The target is a VbhA antitoxin domain-containing protein. Its site is mostly helical, with hydrophobic and aromatic side chains set among charged ones, and the binder is a 124-residue nanobody.

Target sequence: MSDKLDLEAQWPELFTQLDTKKRRAVVQSFAAAWHEGWKPNREDVENLTDYMRGAIDRPEYERRATETAECQRAAPQDIKTV

Starting nanobody: EVQLVESGGGVVQPGRSLRLSCAASGFSLEFNTMHWVRQAPGKGLEWIGYIGLLDDTDYNPSLKSLVTISRDDSTNTLYLQMNSLRAEDTAIYYCAKPRGVLIRFTGNLGRYYWGKGTLVTVSS

Here is the predicted structure of the unmutated complex.
């Protein structure tokens, strides 16, 4: 059916406070991550959109991003276990 | 495929400036966080700084007054400008691209694509 990534369609409320330039930056950043194996999830998208709209600062963004990455280590492959 | 190639290293006298380049292919610098990292002989990796979305930048506080990271999206090239070089700046300099959405540099080296490095030797 659909193997494409459409974050704005899936979680439109997360993008409402971002201008077009920031929306494009966020969407394209996650598209790059998706091609590298990122598993789409609301927490990551909310974290970055909150950072880009100024709702959280960089230390808080980084703390949340690290926590999400650690929770999503369920299927480590060659690169993660080197 | 992601490739990163650093250049611009060499021997330079103390007090001089040097600009390093990192040519990127297989992805757009515009939409990715990029790091500069260095490794002095016999030492661990030292994070220099990053540039991210919409030119969001930050630097290692000990190097902040001496370095500037920039990029040219039209040539897909990342730059590191270093000023007032000292002998302790002798190192192999790497550019690195994180896999995924991390901003800060972590100790998990497998989460990055790495360039081959370029050697800077500061020598009188």
């Amino acid at each position: 059916m659909s193997d494409k990534l459409d974050l704005e369609a899936q979680w439109p409320e997360l993008f409402t406070q971002l201008d077009t330039k920031k929306r494009r930056a966020v969407v394209q950043s996650f598209a790059a991550a998706w091609h590298e194996g990122w598993k789409p999830n609301r927490e990551d998208v909310e974290n970055l959109t909150d950072y880009m709209r100024g709702a959280i600062d960089r230390p808080e963004y980084e703390r949340r991003a690290t926590e999400t990455a650690e929770c999503q280590r369920a299927a480590p492959q060659d690169i993660k276990t080197v | 495929e992601v490739q990163l190639v650093e250049s611009g290293g060499g021997v330079v006298q103390p007090g001089r400036s040097l600009r390093l380049s990192c040519a990127a292919s297989g992805f757009s610098l515009e939409f990715n966080t990029m790091h500069w990292v260095r490794q002095a002989p016999g030492k661990g990796l030292e994070w220099i700084g990053y540039i991210g979305l919409l030119d969001d930048t930050d630097y290692n506080p000990s190097l902040k007054s001496l370095v500037t990271i920039s990029r040219d999206d039209s040539t897909n090239t990342l730059y590191l400008q270093m000023n007032s070089l000292r002998a302790e700046d002798t190192a192999i300099y790497y550019c690195a691209k994180p896999r995924g959405v991390l901003i800060r540099f972590t100790g998990n080296l497998g989460r990055y694509y790495w360039g081959k490095g370029t050697l800077v030797t500061v020598s009188s």

Numbering is sequential along each chain, not by an antibody scheme. All structures and binding outcomes here are computational estimates, and none has been measured.

In the starting model, the nanobody's CDR1 sits against target R24, A25 and Q28, CDR2 reaches from target K21 to Y51, M52 and R58, and CDR3 meets target F30, E36, Y61 and E62. Each variant is made from the best design so far and compared with it.

## Variant 1: L54→Y, K97→Y

Following L54→Y and K97→Y, the complex shows impaired predicted binding. Binder L54 in CDR2 originally rests against target K21, K22 and M52, while K97 in CDR3 forms a salt bridge with target E36. Tyrosine may be too bulky at the first position and lacks the charge at the second, but the variant has no reliable pose to check this against.

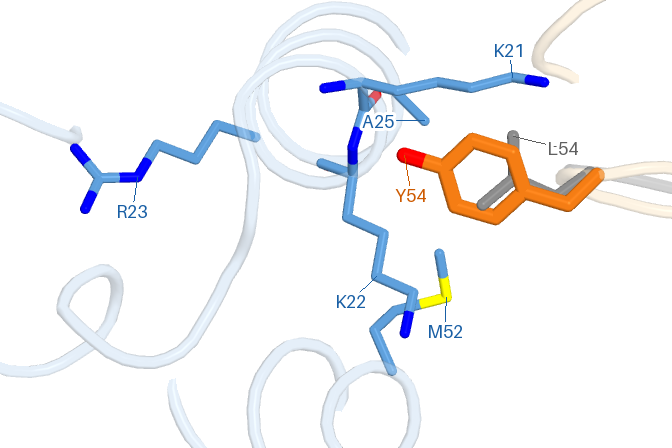
L54→Y laid onto the earlier design's pose, with the old side chain gray, the new one orange, and target K21, K22, R23, A25 and M52 blue. Only one of the repeated predictions is pictured each time, with dashes for its possible hydrogen bonds; some don't hold up in repeat predictions, and the text doesn't count them.

## Variant 2: I103→L, Y113→G

Under I103→L and Y113→G, both in CDR3, modelled binding is essentially unaffected. Leucine keeps isoleucine's packing against target Y51 and Y61. Glycine gives up the tyrosine's contact with target E36, which suggests that contact is dispensable. Neither mutation is kept.

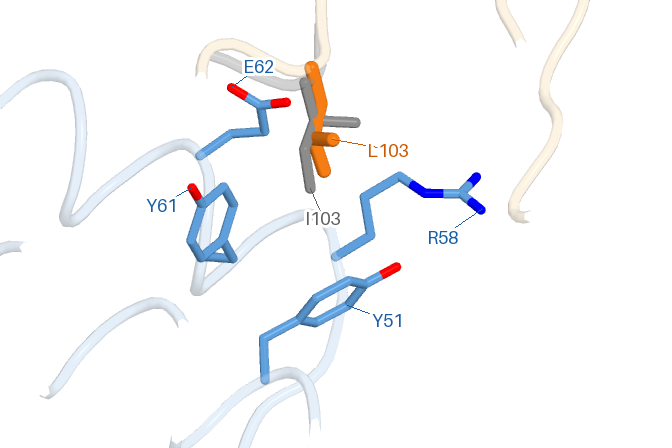
I103→L with target Y51, R58, Y61 and E62.

## Variant 3: F31→T, D58→W, G110→W

The F31→T, D58→W, G110→W variant is predicted to bind worse. Beforehand, binder F31 in CDR1 lies across target R24, A25 and Q28, binder D58 in CDR2 pairs with target R58, and G110 in CDR3 has no stable contact. The variant cannot be placed confidently, so losing the ring and losing the acid both remain plausible causes.

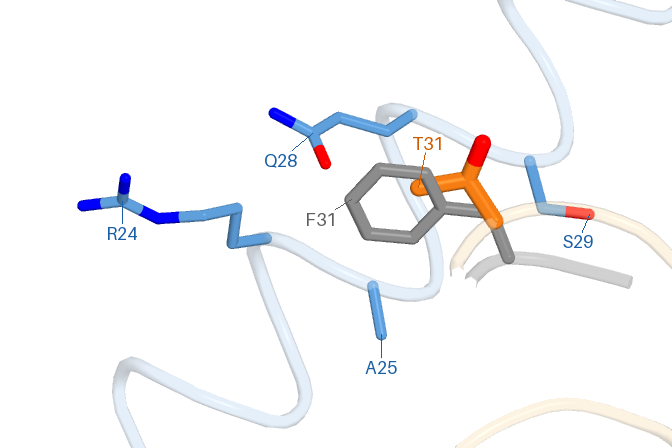
F31→T with target R24, A25, Q28 and S29.

## Variant 4: R99→I, I103→F

The computed effect of R99→I and I103→F, judged against the best design so far, is neutral. CDR3 position 99 only grazes target E36 with either side chain. Phenylalanine at 103 keeps target Y51 and Y61 and also reaches R58, but the wider contact brings no overall gain, and the starting design stays.

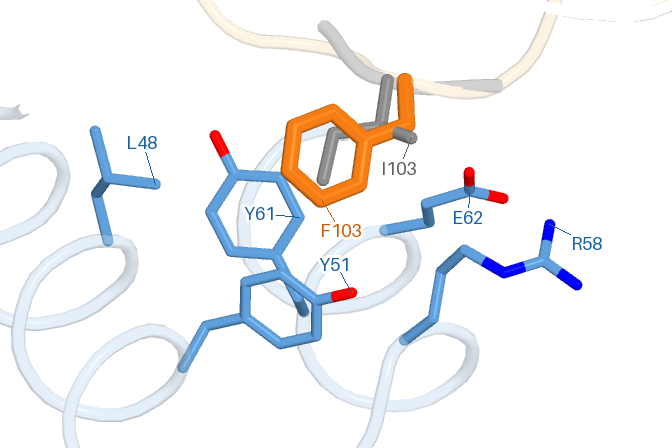
I103→F with target L48, Y51, R58, Y61 and E62.

## Variant 5: E30→D, I103→F

Following E30→D and I103→F, predicted binding is impaired, and no dependable pose emerges. Since I103→F is tolerated in variant 4, suspicion falls on binder E30 in CDR1, which forms a salt bridge with target R24. Aspartate has the same charge but is a methylene shorter, which could alter its reach or the loop's shape.

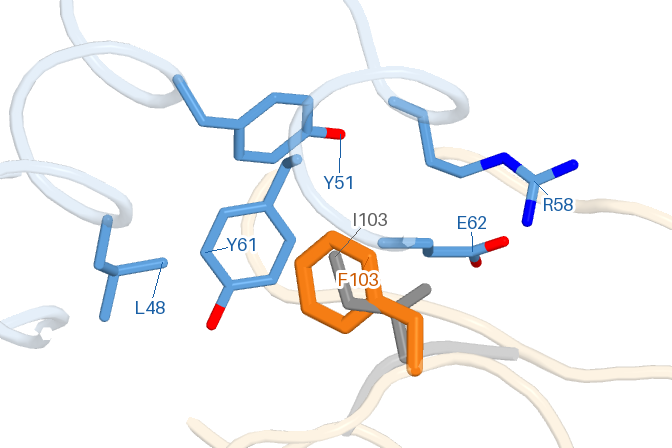
I103→F beside target L48, Y51, R58, Y61 and E62.

## Variant 6: E30→Y, F31→L, L54→Q

Under E30→Y, F31→L and L54→Q, binding is expected to be worse. Together they remove the acid facing target R24, the ring over A25 and Q28, and the hydrophobic side chain against M52. The new arrangement is uncertain, and any of these losses could be responsible.

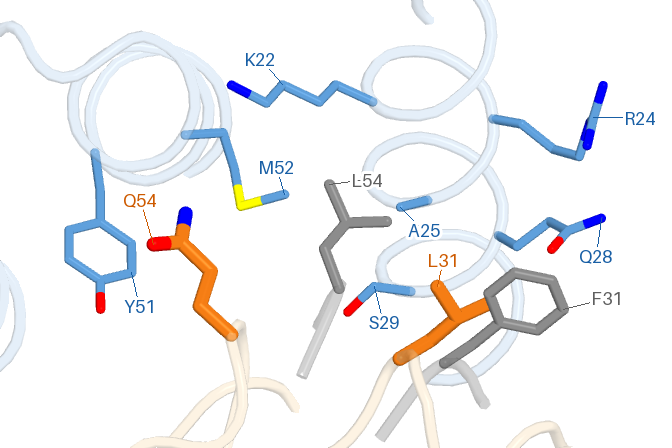
F31→L and L54→Q with target K22, R24, A25, Q28 and M52.

## Variant 7: T33→V, V101→F, R111→F

The T33→V, V101→F, R111→F variant is predicted to bind about equally well and is not retained. At CDR3 position 101, phenylalanine preserves valine's packing against target F30 and its backbone hydrogen bond to Y61. Binder position 33 in CDR1 still has no stable contact, and 111 in CDR3 loses a glancing one with target A69. The pose shifts, and binder I103 comes away from target Y51.

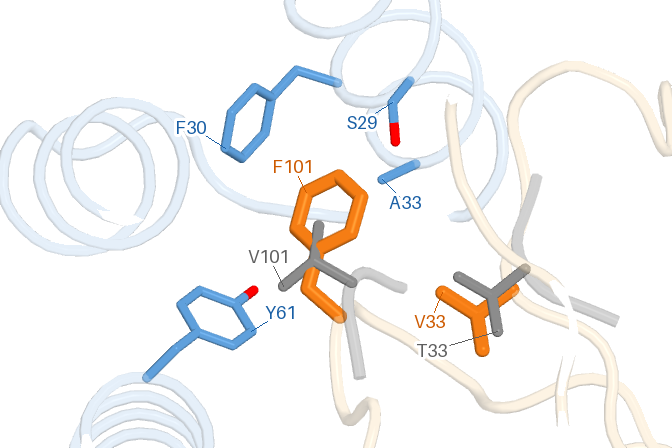
V101→F and T33→V with target S29, F30, A33 and Y61.

## Variant 8: D56→E, I103→T

The predicted effect of D56→E and I103→T is neutral, so neither carries forward. Although the pose moves, the longer acid at CDR2 position 56 keeps the hydrogen bond to target Y51 and the salt bridge with R58. Threonine at 103 still meets target Y61 and exchanges packing against Y51 for a hydrogen bond to E62, perhaps an even trade.

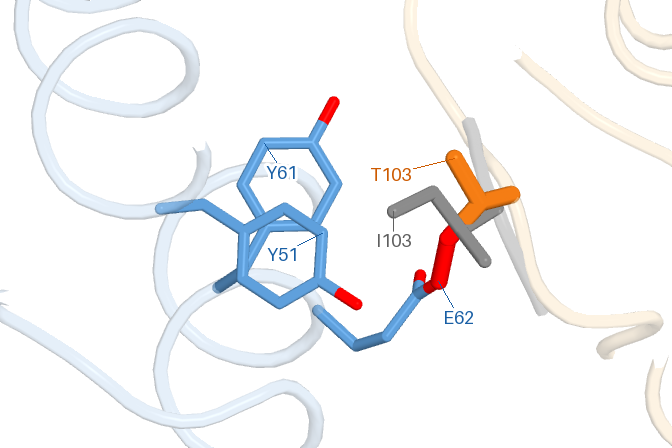
I103→T with target Y51, Y61 and E62.

## Variant 9: L54→E, D56→I

Following L54→E and D56→I, the modelled complex shows impaired binding. These CDR2 mutations put a charge where leucine lay against target M52, and a hydrocarbon where aspartate bonded to target Y51 and R58. The target's nearby K21 and K22 apparently do not compensate, though without a trustworthy pose that is only an inference.

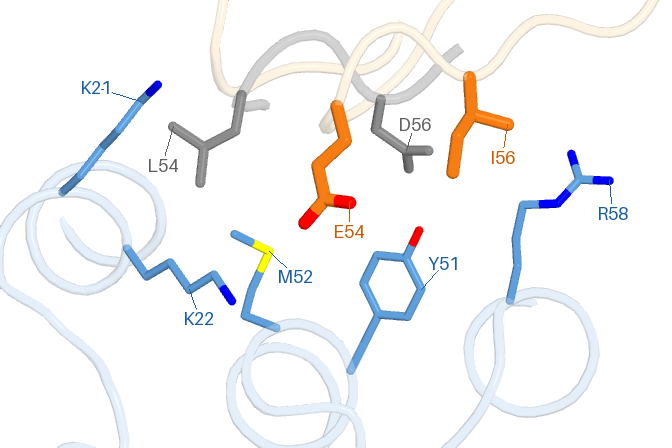
L54→E and D56→I with target K21, K22, Y51, M52 and R58.

## Variant 10: E30→D, F31→I, G110→A

Under E30→D, F31→I and G110→A, computed binding is worse. Binder G110 has no stable contact to lose, so the CDR1 pair is the likelier cause: the acid facing target R24 is shortened again, and branched isoleucine may cover the helix less well than a flat ring. The new contacts cannot be assigned reliably.

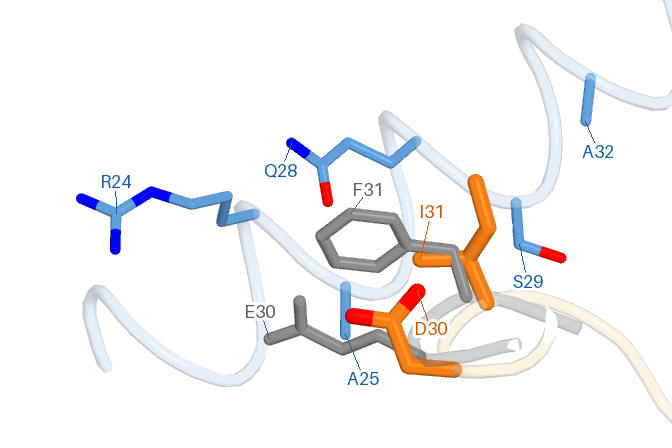
F31→I and E30→D with target R24, A25, Q28, S29 and A32.

## Variant 11: P98→R, G100→V, V101→F

The P98→R, G100→V, V101→F variant is expected to bind about equally well. In a shifted pose, binder F101 keeps its backbone bond to target Y61 and extends from F30 to A33 and W38, while binder I103 gains a backbone hydrogen bond to target E62. In return, position 98 loses its light touch on target E36, position 100 loses its backbone bond there, and binder L53 leaves target A25 and M52. Gains and losses seem to cancel, and nothing is kept.

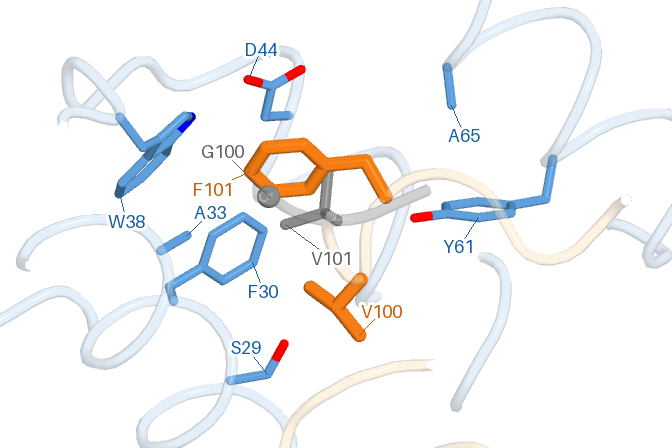
V101→F and G100→V with target F30, A33, W38 and Y61.

## Variant 12: L54→W, R99→E, L102→I

The effect of L54→W, R99→E and L102→I is a reduction in predicted binding. In CDR3, binder R99 and L102 only brush target E36 and A65 respectively, whereas L54 is seated against target K21, K22 and M52. Tryptophan may crowd that seat, or the new glutamate may repel E36. There is no confident structure to distinguish the two.

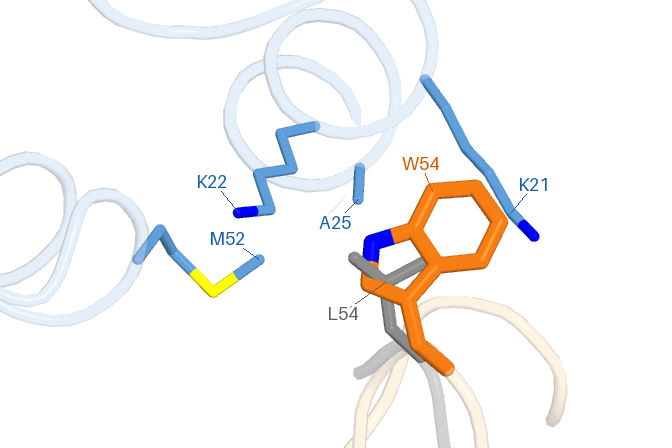
L54→W laid onto the earlier design's pose, with target K21, K22, A25 and M52.

## Variant 13: R104→E, L109→P, G110→D

Following R104→E, L109→P and G110→D, all in CDR3, predicted binding is about unchanged. Binder R104 has packing and a backbone bond with target E62, plus a hydrogen bond to T66. Glutamate loses these and puts a like charge near E62, and binder E30 also loses its salt bridge with target R24. Positions 109 and 110 have no stable contact before or after. The contacts do not explain why this costs so little, and the starting design stays.

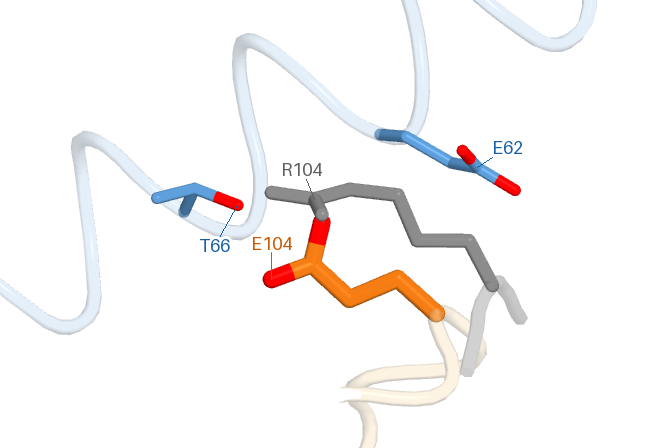
R104→E with target E62 and T66.

## Variant 14: F31→L, L54→I, G100→S

Under F31→L, L54→I and G100→S, modelled binding is worse, with no reliable placement. Binder positions 31 and 54 stay hydrophobic, so shape may matter along the target's K21 to Q28 stretch. Serine could also disturb the backbone bond from binder G100 to target E36, though variant 11 tolerates losing it.

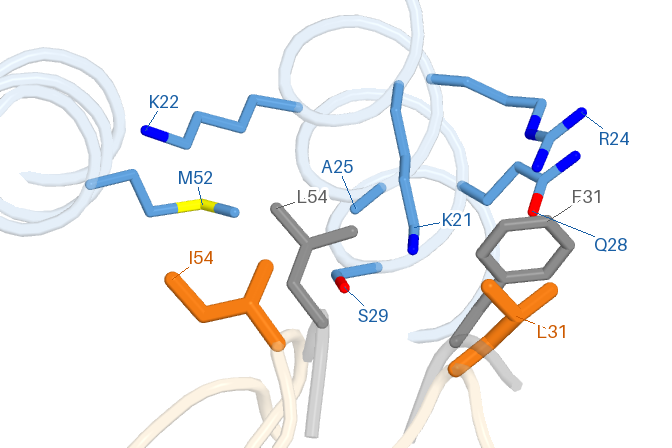
F31→L and L54→I with target K21, K22, R24, A25, Q28 and M52.

## Variant 15: F31→L, L53→M

The F31→L, L53→M variant is predicted to bind worse. Binder L53 in CDR2 sits against target A25, S29 and M52, sharing A25 with binder F31. A smaller side chain at 31 and a more flexible one at 53 may loosen this patch, but the pose is uncertain and neither mutation is tested alone.

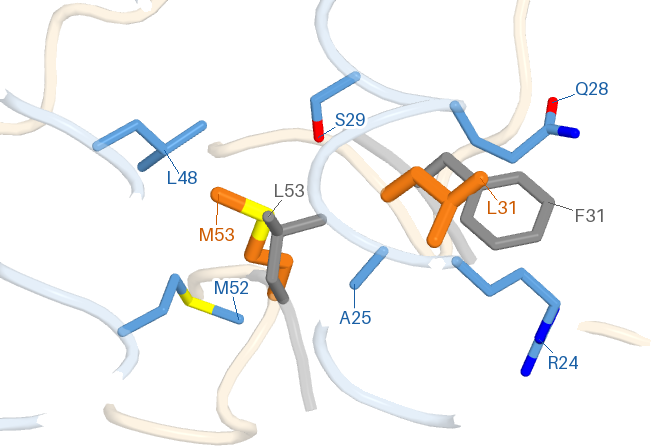
F31→L and L53→M with target R24, A25, Q28, S29, L48 and M52.

## Variant 16: R99→I, R104→E

The predicted effect of R99→I and R104→E, judged against the best design so far, is an improvement, and both carry forward. Binder position 99 still only skims target E36. Glutamate at 104 loses arginine's hydrogen bond to target T66, keeps the packing and backbone bond with E62, and now also lies against target R58.

An acid plausibly suits that arginine neighbour. However, each mutation has already appeared in a neutral variant (4 and 13), so the benefit seems to depend on context, and neither earns the credit alone.

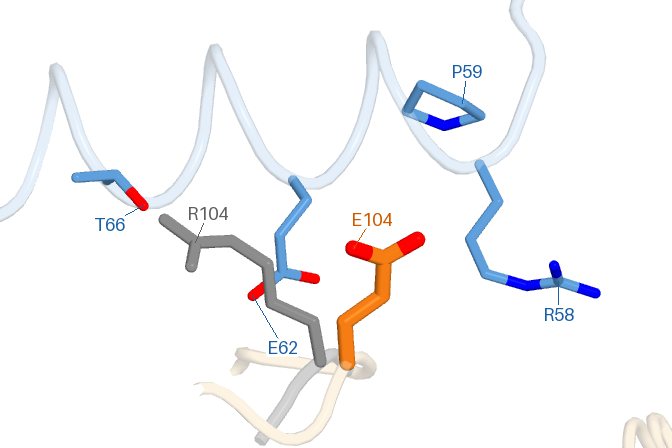
R104→E with target R58, P59, E62 and T66.

## Variant 17: P98→S, L109→P, G110→D

Following P98→S, L109→P and G110→D, the complex shows greatly improved predicted binding, making this the best design so far. Direct contacts do not explain it: position 98 goes from no stable contact to a faint one with target E36, and 109 and 110 still have none.

Removing one proline, adding another and replacing a glycine could favor a CDR3 shape that fits better. L109→P and G110→D also appear in neutral variant 13, but that design lacks R99→I, so the comparison does not isolate P98→S.

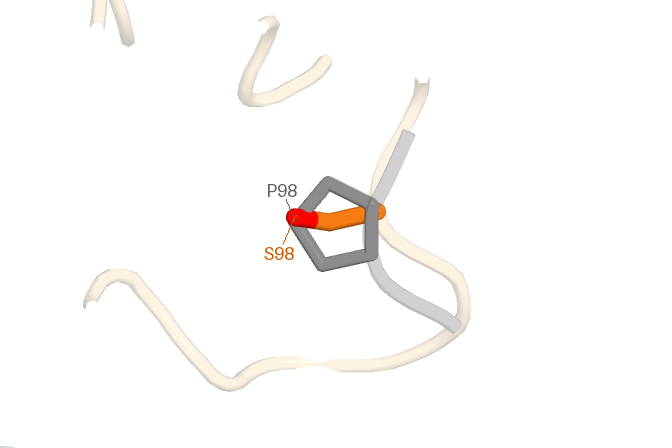
P98→S, with no target residue close enough to be drawn.

## Variant 18: Y50→V, L54→Q, D58→E

Under Y50→V, L54→Q and D58→E, all in CDR2, predicted binding is far worse. Binder Y50 packs against target R58 and hydrogen-bonds to it, whereas valine hardly reaches it. Glutamine at 54 keeps target K22 and M52 but loses K21 and A25, and glutamate at binder 58 keeps the salt bridge with target R58 without the packing.

Elsewhere, binder L102 comes off target E62 and binder E104 loses a salt bridge with target R58. Binder D56 regains its bridge to that arginine, and Y113 its contact with target E36. The lost packing probably outweighs these gains, and the mutations are dropped.

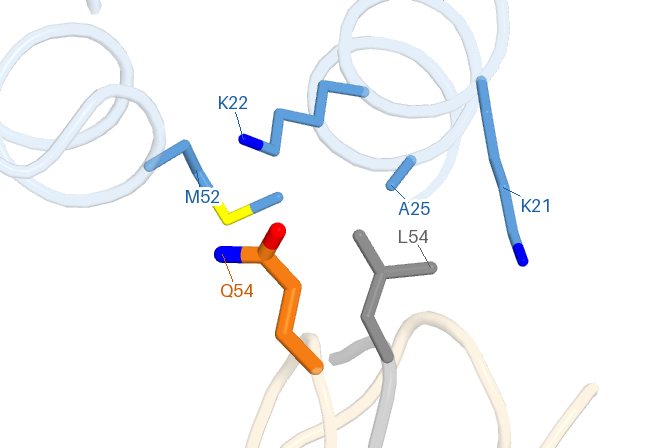
L54→Q with target K21, K22, A25 and M52.

## The best design and what the target wants

The best design overall is variant 17, carrying P98→S, R99→I, R104→E, L109→P and G110→D. It is predicted to bind far better than the start, with moderate confidence in the modelled interface.

Final nanobody: EVQLVESGGGVVQPGRSLRLSCAASGFSLEFNTMHWVRQAPGKGLEWIGYIGLLDDTDYNPSLKSLVTISRDDSTNTLYLQMNSLRAEDTAIYYCAKSIGVLIEFTGNPDRYYWGKGTLVTVSS

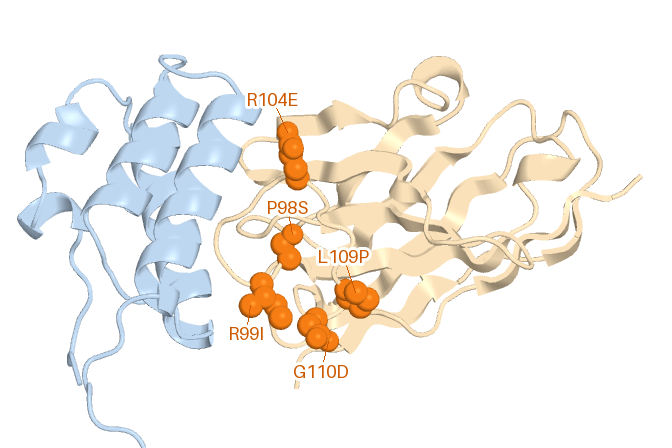
The whole final complex, with the target pale blue, the binder pale orange and the side chains that differ from the start as orange spheres.

Along the target's K21 to S29 stretch and M52, the predictions favor keeping binder E30 opposite R24, an aromatic F31, and leucines at 53 and 54. Every variant that changes one of these fares worse, even with conservative substitutions, although always alongside other mutations.

Around target R58, they favor a tyrosine and acids: binder Y50 supplies packing and a hydrogen bond, while D58 and E104 form salt bridges. Binder position 56 hydrogen-bonds to target Y51 as either aspartate or glutamate, and K97 provides a positive partner for target E36.

In CDR3, they favor hydrophobic side chains at 101 to 103 against target F30, W38, Y51, Y61 and A65, with backbone bonds from the loop to Y61 and E62. Positions 101 and 103 are forgiving, and 103 even accepts threonine, but variants with extra bulk there show no gain. The predicted gains come from combinations of CDR3 mutations, several with little or no target contact. What the predictions disfavor is reshaping the CDR1 and CDR2 packing or stripping target R58 of its partners.